The site on YtxJ, a bacterial bacillithiol system redox-active protein, posed a mixed chemical problem. A small nonpolar patch of cysteine, proline and isoleucine lay among serines, histidines, a glutamate and several arginines. A binder had to cover that patch while accommodating polar groups that are costly to strip of water.

Target sequence: MKNISTIHSIADWETLKQQIPSYGLLVFKFSPRCPISRSVERDFDDWCAQLADDTALACAKVDVVGTRDVSRHLAKELNVRHESPQAIWMTPDQQVAWHASHRSINPNALNTQLEKRQG

Starting binder, a 69-residue minibinder: QDLENMTPEEQEIYLGLLKDDEEAGRPEMIAAYRRVIRNFLRQDGMDNPTEADVDRFLRAYMEWLRARQ

Predicted structure:
Amino acid sequence: MKNISTIHSIADWETLKQQIPSYGLLVFKFSPRCPISRSVERDFDDWCAQLADDTALACAKVDVVGTRDVSRHLAKELNVRHESPQAIWMTPDQQVAWHASHRSINPNALNTQLEKRQG
Amino acid sequence: QDLENMTPEEQEIYLGLLKDDEEAGRPEMIAAYRRVIRNFLRQDGMDNPTEADVDRFLRAYMEWLRARQ
Repeated sequence: MKNISTIHSIADWETLKQQIPSYGLLVFKFSPRCPISRSVERDFDDWCAQLADDTALACAKVDVVGTRDVSRHLAKELNVRHESPQAIWMTPDQQVAWHASHRSINPNALNTQLEKRQG
Repeated sequence: QDLENMTPEEQEIYLGLLKDDEEAGRPEMIAAYRRVIRNFLRQDGMDNPTEADVDRFLRAYMEWLRARQ
């Protein structure tokens, strides 16, 4: 079961980028105000919980309302237009390999991305 | 009702009617829904929502509503 860290600041984000495991860093941007986000977040959490503890993937969340500055920073730095919910998969060389929003974030899509990193 | 001052819970209830009004062919209600969506997107971290942003969210929200049955 993988722990999901919360990115509370730009400093937290910079630290995570320096420690991206071989399968990547998966960032989930969520909103406590968005019903789509609340629904998709459950599926995201369940997906992460099914991963083996030693899976070389870091999982993290950003509250787009509570830490809006972090959300804006990610959108600008990564050149990924802000949406909520949104998932962004980063490679160890700090490039975006994949992103999706709303219900395009689902276990099948996440499994596909994980398989790509394993191969 | 003041569409721009709705709480998140009020927005969810109001937007939950979107499916029924779309099926009933009420174009005047669609304009109101778009205004609620634009305000929601601003509150949800998008500083300057465009018409395209509203279109994308409206589609996503309708899909979500239909999946709930």

All structures and outcomes here were computed, and none was tested experimentally. Each mutant was compared with the template, the best design up to that point, and every edit refers to the binder.

## Mutant 1: position 43

With Q43→E, predicted affinity fell. The glutamine in helix 2 had only grazed target R33, V65 and R68, whereas the glutamate formed a salt bridge with R33. The contacts did not explain the loss, and the new ion pair was not enough to earn the edit a place.

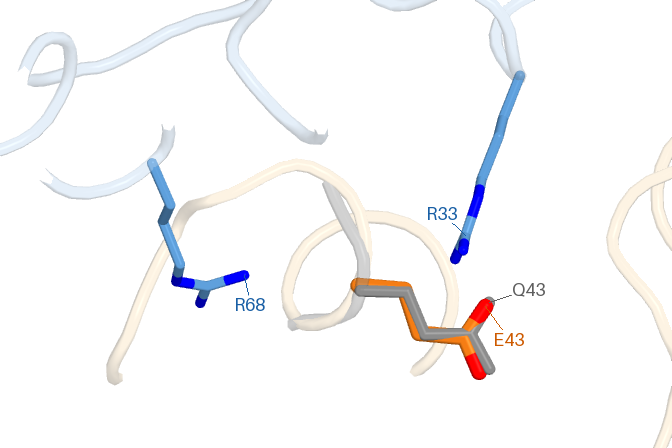
Q43→E beside target R33 and R68, with the old side chain gray, the new one orange and target residues blue. These views use one predicted model apiece and draw its polar contacts as dashes; the text counts only contacts that most of the models share.

## Mutant 2: positions 12, 17 and 56

E12→D/L17→F/R56→E sent predicted affinity sharply down and left the binder without a reliable placement. In helix 1, E12 had rested on target P35 and paired with R38, while L17 had no lasting contact. In helix 3, R56 had paired with target E83. Shortening one acid and setting another opposite E83 could both have hurt.

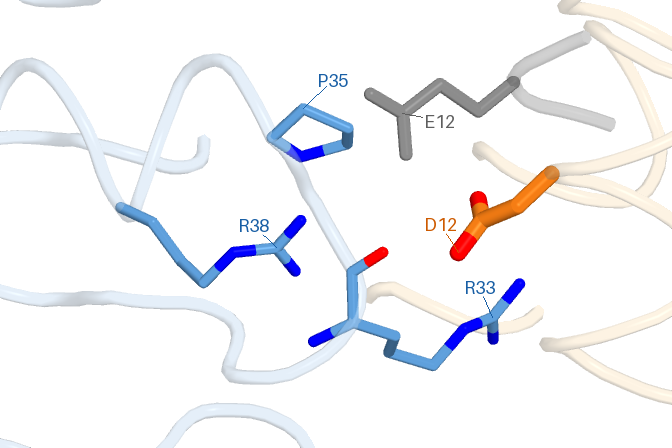
E12→D with target R33, P35 and R38.

## Mutant 3: position 47

D47→W caused a large fall in predicted affinity, and the binding mode became uncertain. This loop aspartate had formed salt bridges with target R68 and R72. A bulky, neutral indole probably could not replace a compact negative charge between them.

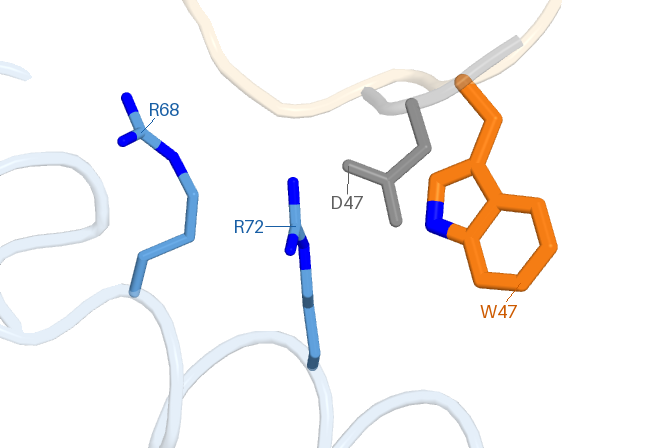
D47→W near target R68 and R72.

## Mutant 4: position 64

With W64→Y, predicted affinity rose, and this mutant became the template. The tryptophan in helix 3 had lain against target P35, I36 and R103, and tyrosine kept only P35 and I36. The smaller ring may have fitted the nonpolar patch more comfortably, making the R103 contact dispensable.

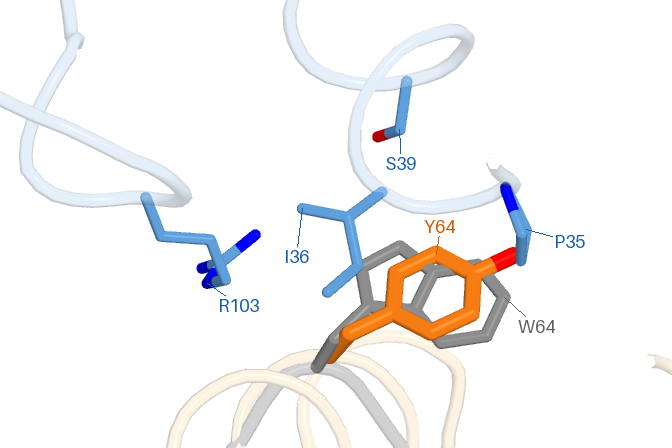
W64→Y with target P35, I36, S39 and R103.

## Mutant 5: position 60

After A60→N, predicted affinity dropped steeply and no dependable complex emerged. The alanine in helix 3 had sat against target H102. Its methyl group probably occupied a space too tight for a larger, polar amide.

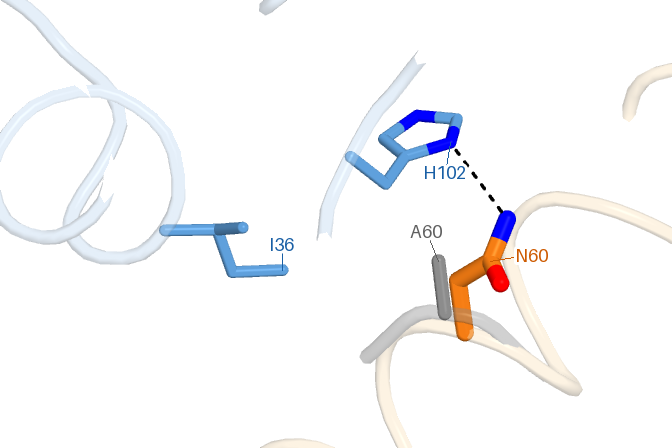
A60→N near target I36 and H102.

## Mutant 6: positions 56, 60 and 61

R56→K/A60→L/Y61→S greatly lowered predicted affinity, with the docking left unresolved. These helix 3 residues had met target E83, H102 and the P35/I36 patch, respectively. Lysine preserved the charge, but leucine may have crowded H102 and serine removed an aromatic cover from the patch. Their effects could not be separated.

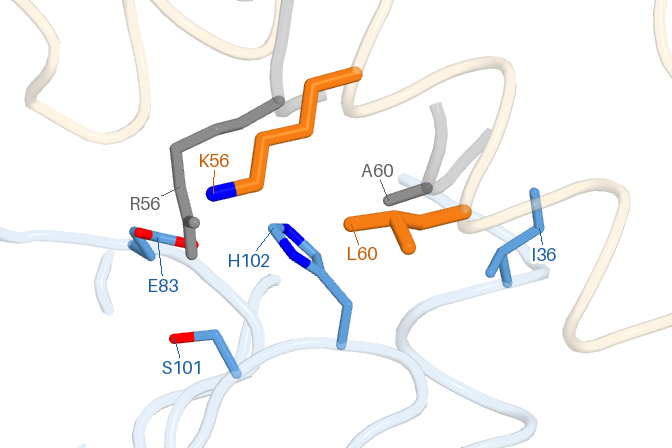
R56→K/A60→L with target I36, E83, S101 and H102.

## Mutant 7: positions 56 and 64

For R56→Q/Y64→W, predicted affinity fell heavily and the binder's position was uncertain. Restoring tryptophan over target P35 and I36 made this the starting binder with only R56→Q added. Since the starting binder had a defined interface, the likely culprit was glutamine's inability to form a salt bridge with target E83.

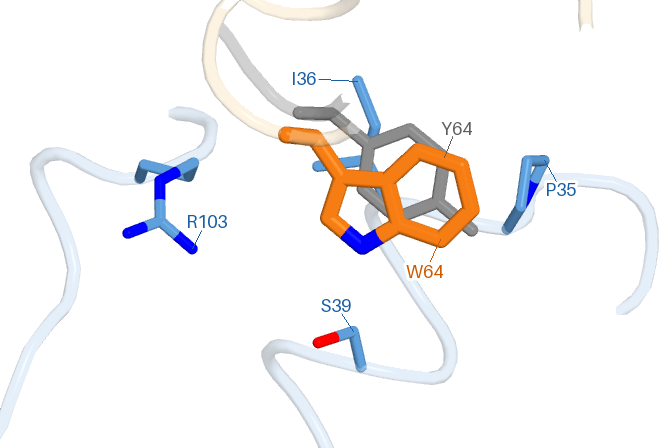
Y64→W beside target P35, I36, S39 and R103.

## Mutant 8: positions 43, 44 and 64

Q43→D/D44→I/Y64→L brought a steep decline in predicted affinity and no trustworthy structure of the complex. Q43 had been peripheral, but D44 in helix 2 had hydrogen-bonded to target S31 and, through a backbone bond, H82. Isoleucine's side chain cannot hydrogen-bond, and leucine offered target P35 and I36 no flat ring, so either may have contributed.

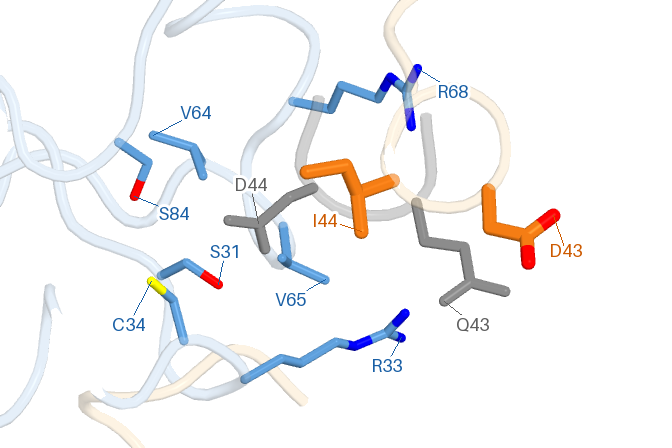
Q43→D/D44→I, laid onto the template's pose, near target S31, R33, R68 and S84.

## Mutant 9: positions 17, 56 and 57

L17→G/R56→K/F57→Y raised predicted affinity, and all three edits passed into the new template. K56 kept the salt bridge with target E83 and also nestled against E83 and H102. Y57 retained phenylalanine's contacts with target C34 and I36 and added H102, while position 17 stayed out of the interface.

Closer packing around H102 may have outweighed the loss of the bonds from binder R42 and D47 to target R68, though no edit could be credited alone. The tolerance of lysine here also pointed toward A60→L or Y61→S as the trouble in mutant 6.

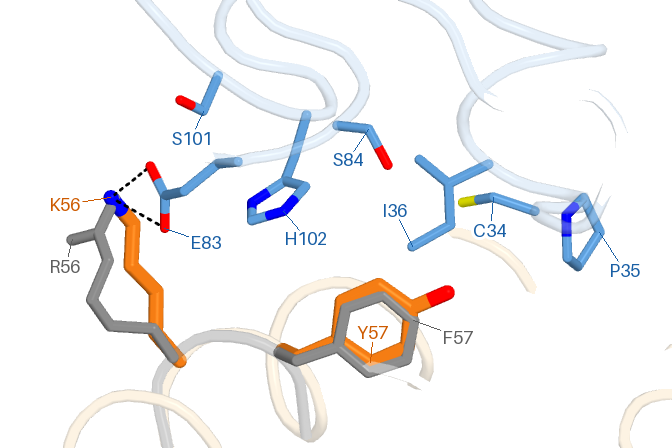
R56→K/F57→Y with target C34, I36, E83 and H102.

## Mutant 10: positions 43 and 56

Predicted affinity fell with Q43→D/K56→T. Position 43 kept the backbone hydrogen bond to target R68 that it had in the new template. Threonine, short and neutral, only brushed target E83 and H102. Losing lysine's packing and salt bridge was a plausible cause, although an acid at 43 had also been unfavorable in mutant 1.

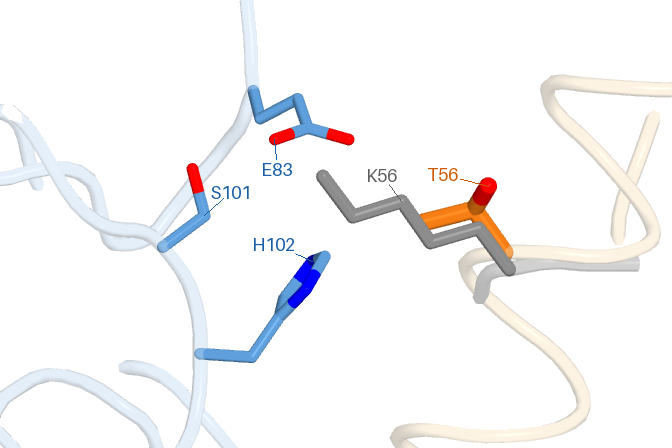
K56→T with target E83, S101 and H102.

## Mutant 11: position 48

N48→D left predicted affinity essentially unchanged, and the template stood. The loop asparagine had been at the fringe of target R81, and aspartate made a backbone hydrogen bond to it. Such a peripheral bond may have offered little over a bond to water.

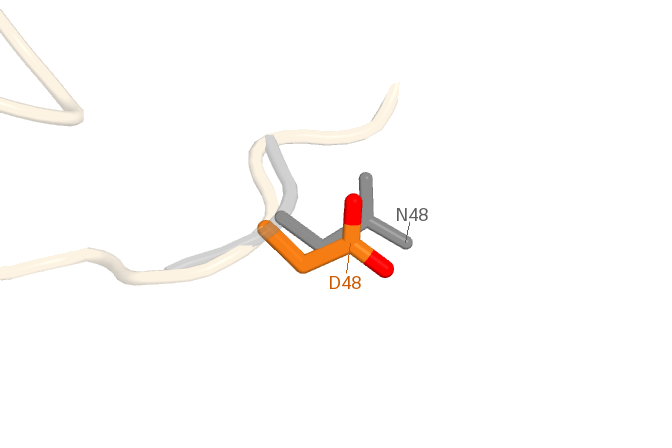
N48→D, with no target residue close enough to be drawn.

## Mutant 12: positions 45, 46 and 60

With G45→P/M46→V/A60→I, predicted affinity plunged and the binder could not be placed with confidence. In the loop, G45 had skimmed target R68, R72 and H82, and M46 had leaned on H82. Proline may have distorted the loop, valine may have lacked the reach, and isoleucine again added bulk opposite target H102.

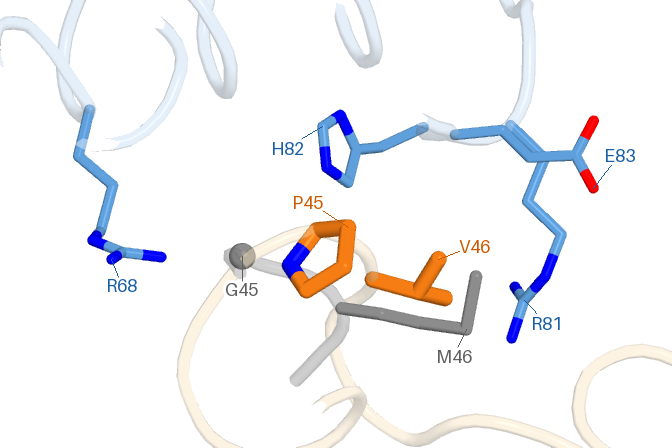
G45→P/M46→V, laid onto the template's pose, near target R68, R81, H82 and E83.

## Mutant 13: position 60

A60→K lowered predicted affinity by a wide margin. Lysine still touched target H102, but binder K56 lost its packing there and binder Y64 lost a contact with target S39. The long side chain seemed to disturb the seating of helix 3, consistent with every larger residue tried at 60.

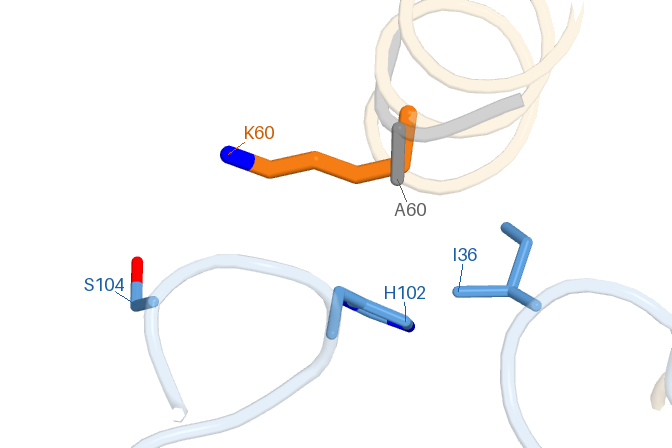
A60→K with target I36, H102 and S104.

## Mutant 14: positions 12, 40 and 44

E12→S/F40→W/D44→G produced a severe fall in predicted affinity, with no settled binding mode. Serine gave up the charge facing target R38, and glycine removed the carboxylate near target S31 and S84. Tryptophan enlarged a helix 2 ring that had rested on target R33 and C34. Any of these could have been responsible.

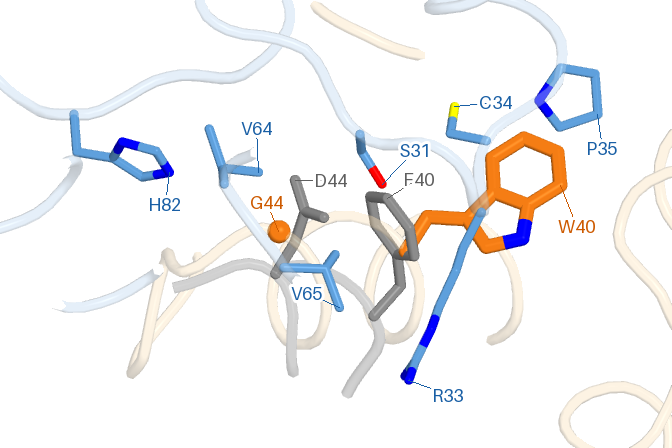
F40→W/D44→G with target S31, R33, C34 and H82.

## Mutant 15: positions 12, 47 and 64

After E12→Q/D47→N/Y64→A, predicted affinity was far lower and the modelled complex was unreliable. The amides neutralized the partners of target R38 and R72, while alanine removed the ring lying on target P35, I36 and S39. Ion pairing and nonpolar burial probably suffered together.

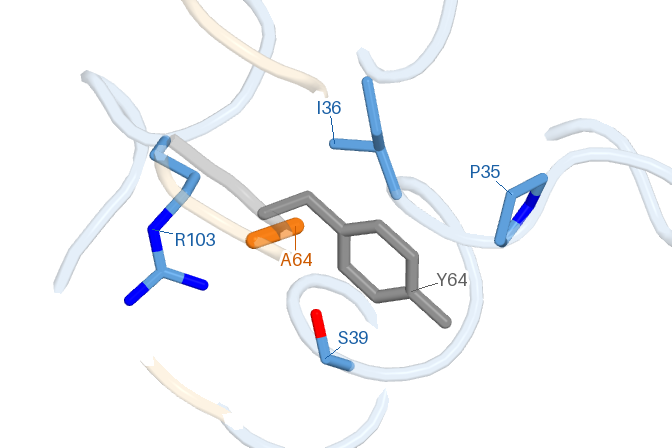
Y64→A beside target P35, I36, S39 and R103.

## Mutant 16: position 53

D53→N reduced predicted affinity. The salt bridge from this helix 3 residue to target R81 became a neutral hydrogen bond. Because the side chains are nearly the same shape, the result suggested that the charge itself mattered.

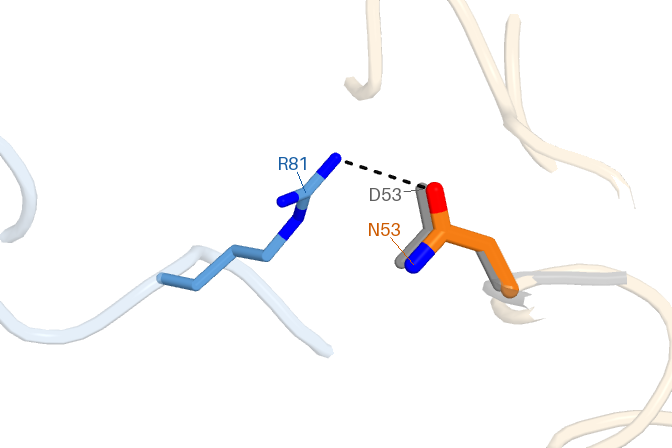
D53→N with target R81.

## Mutant 17: positions 4 and 62

Predicted affinity rose with E4→D/M62→L, and the pair was carried forward. Neither position 4, in the N-terminal loop, nor position 62, in helix 3, had a persistent target contact before or after. An effect on the binder's own fold was possible, but the interface offered no explanation.

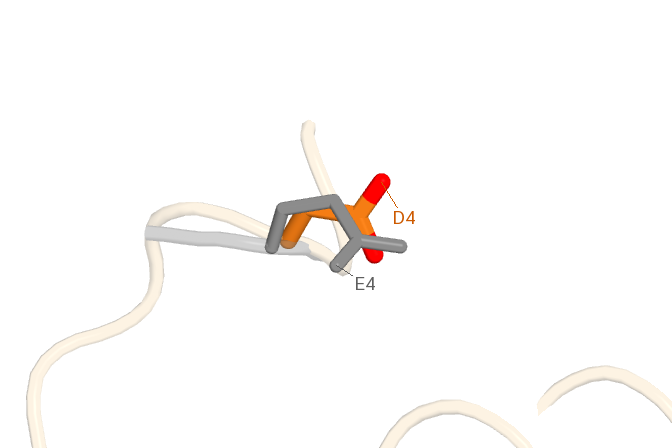
E4→D, with no target residue near enough to be drawn.

## Mutant 18: position 48

On the updated template, N48→D left predicted affinity about level and was not kept. Both side chains only grazed target R81, and the hydrogen bond seen in mutant 11 did not recur.

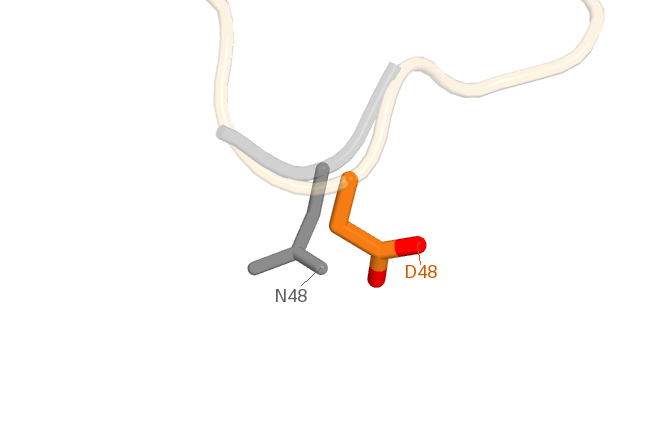
N48→D, with no target residue within drawing range.

## Mutant 19: positions 39, 48 and 51

N39→K/N48→D/E51→D made no appreciable difference to predicted affinity, so the template was retained. Position 39 in helix 2 and position 51 in helix 3 stayed clear of the target, and 48 remained marginal to target R81. These polar swaps were probably tolerated because the interface depended little on them.

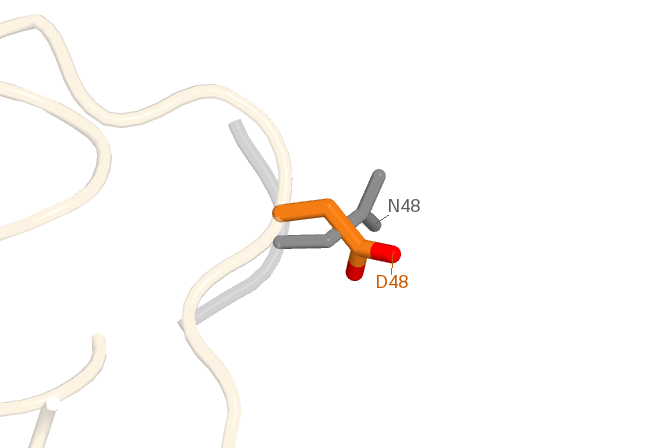
N48→D, with no target residue close enough to appear.

## What the target wants

The best design was mutant 17, which carried E4→D/L17→G/R56→K/F57→Y/M62→L/W64→Y relative to the start. Its predicted affinity was far higher than the starting binder's, and its interface was modelled with confidence.

Its sequence: QDLDNMTPEEQEIYLGGLKDDEEAGRPEMIAAYRRVIRNFLRQDGMDNPTEADVDKYLRAYLEYLRARQ

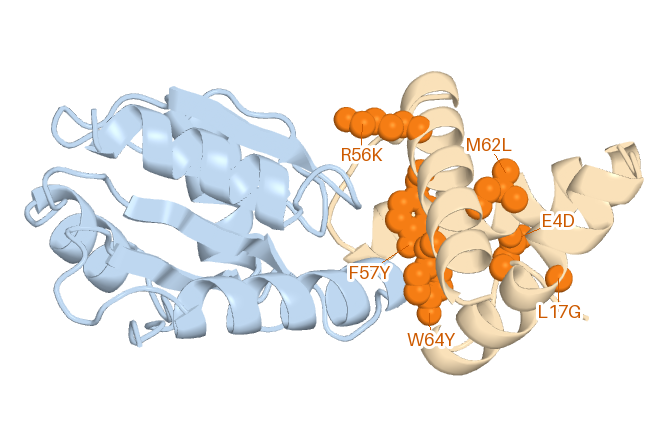
The whole final complex, with the target pale blue, the binder pale orange and side chains that differ from the start as orange spheres.

The predictions favored aromatic cover for the target's C34, P35 and I36, supplied by binder F40, Y57, Y61 and Y64. Tyrosine was preferred to tryptophan at 64, while the support for the other rings came from contacts and combined edits. Binder position 60 was best left as alanine against target H102, and P8 and M46 added packing on target R33 and H82.

Around that core, the predictions favored matched charges: binder E12, D47 and D53 facing target R38, R72 and R81, and a long, positive side chain at 56 facing target E83. Binder D44 supplied hydrogen bonds to target S31, H82 and S84. The changes to avoid were added bulk at 60, loss of those paired charges and, more tentatively, removal of the rings or of D44. Extra acids near the target's arginines were not automatically useful, since predicted affinity fell with glutamate at binder 43 and stayed level with aspartate at 48.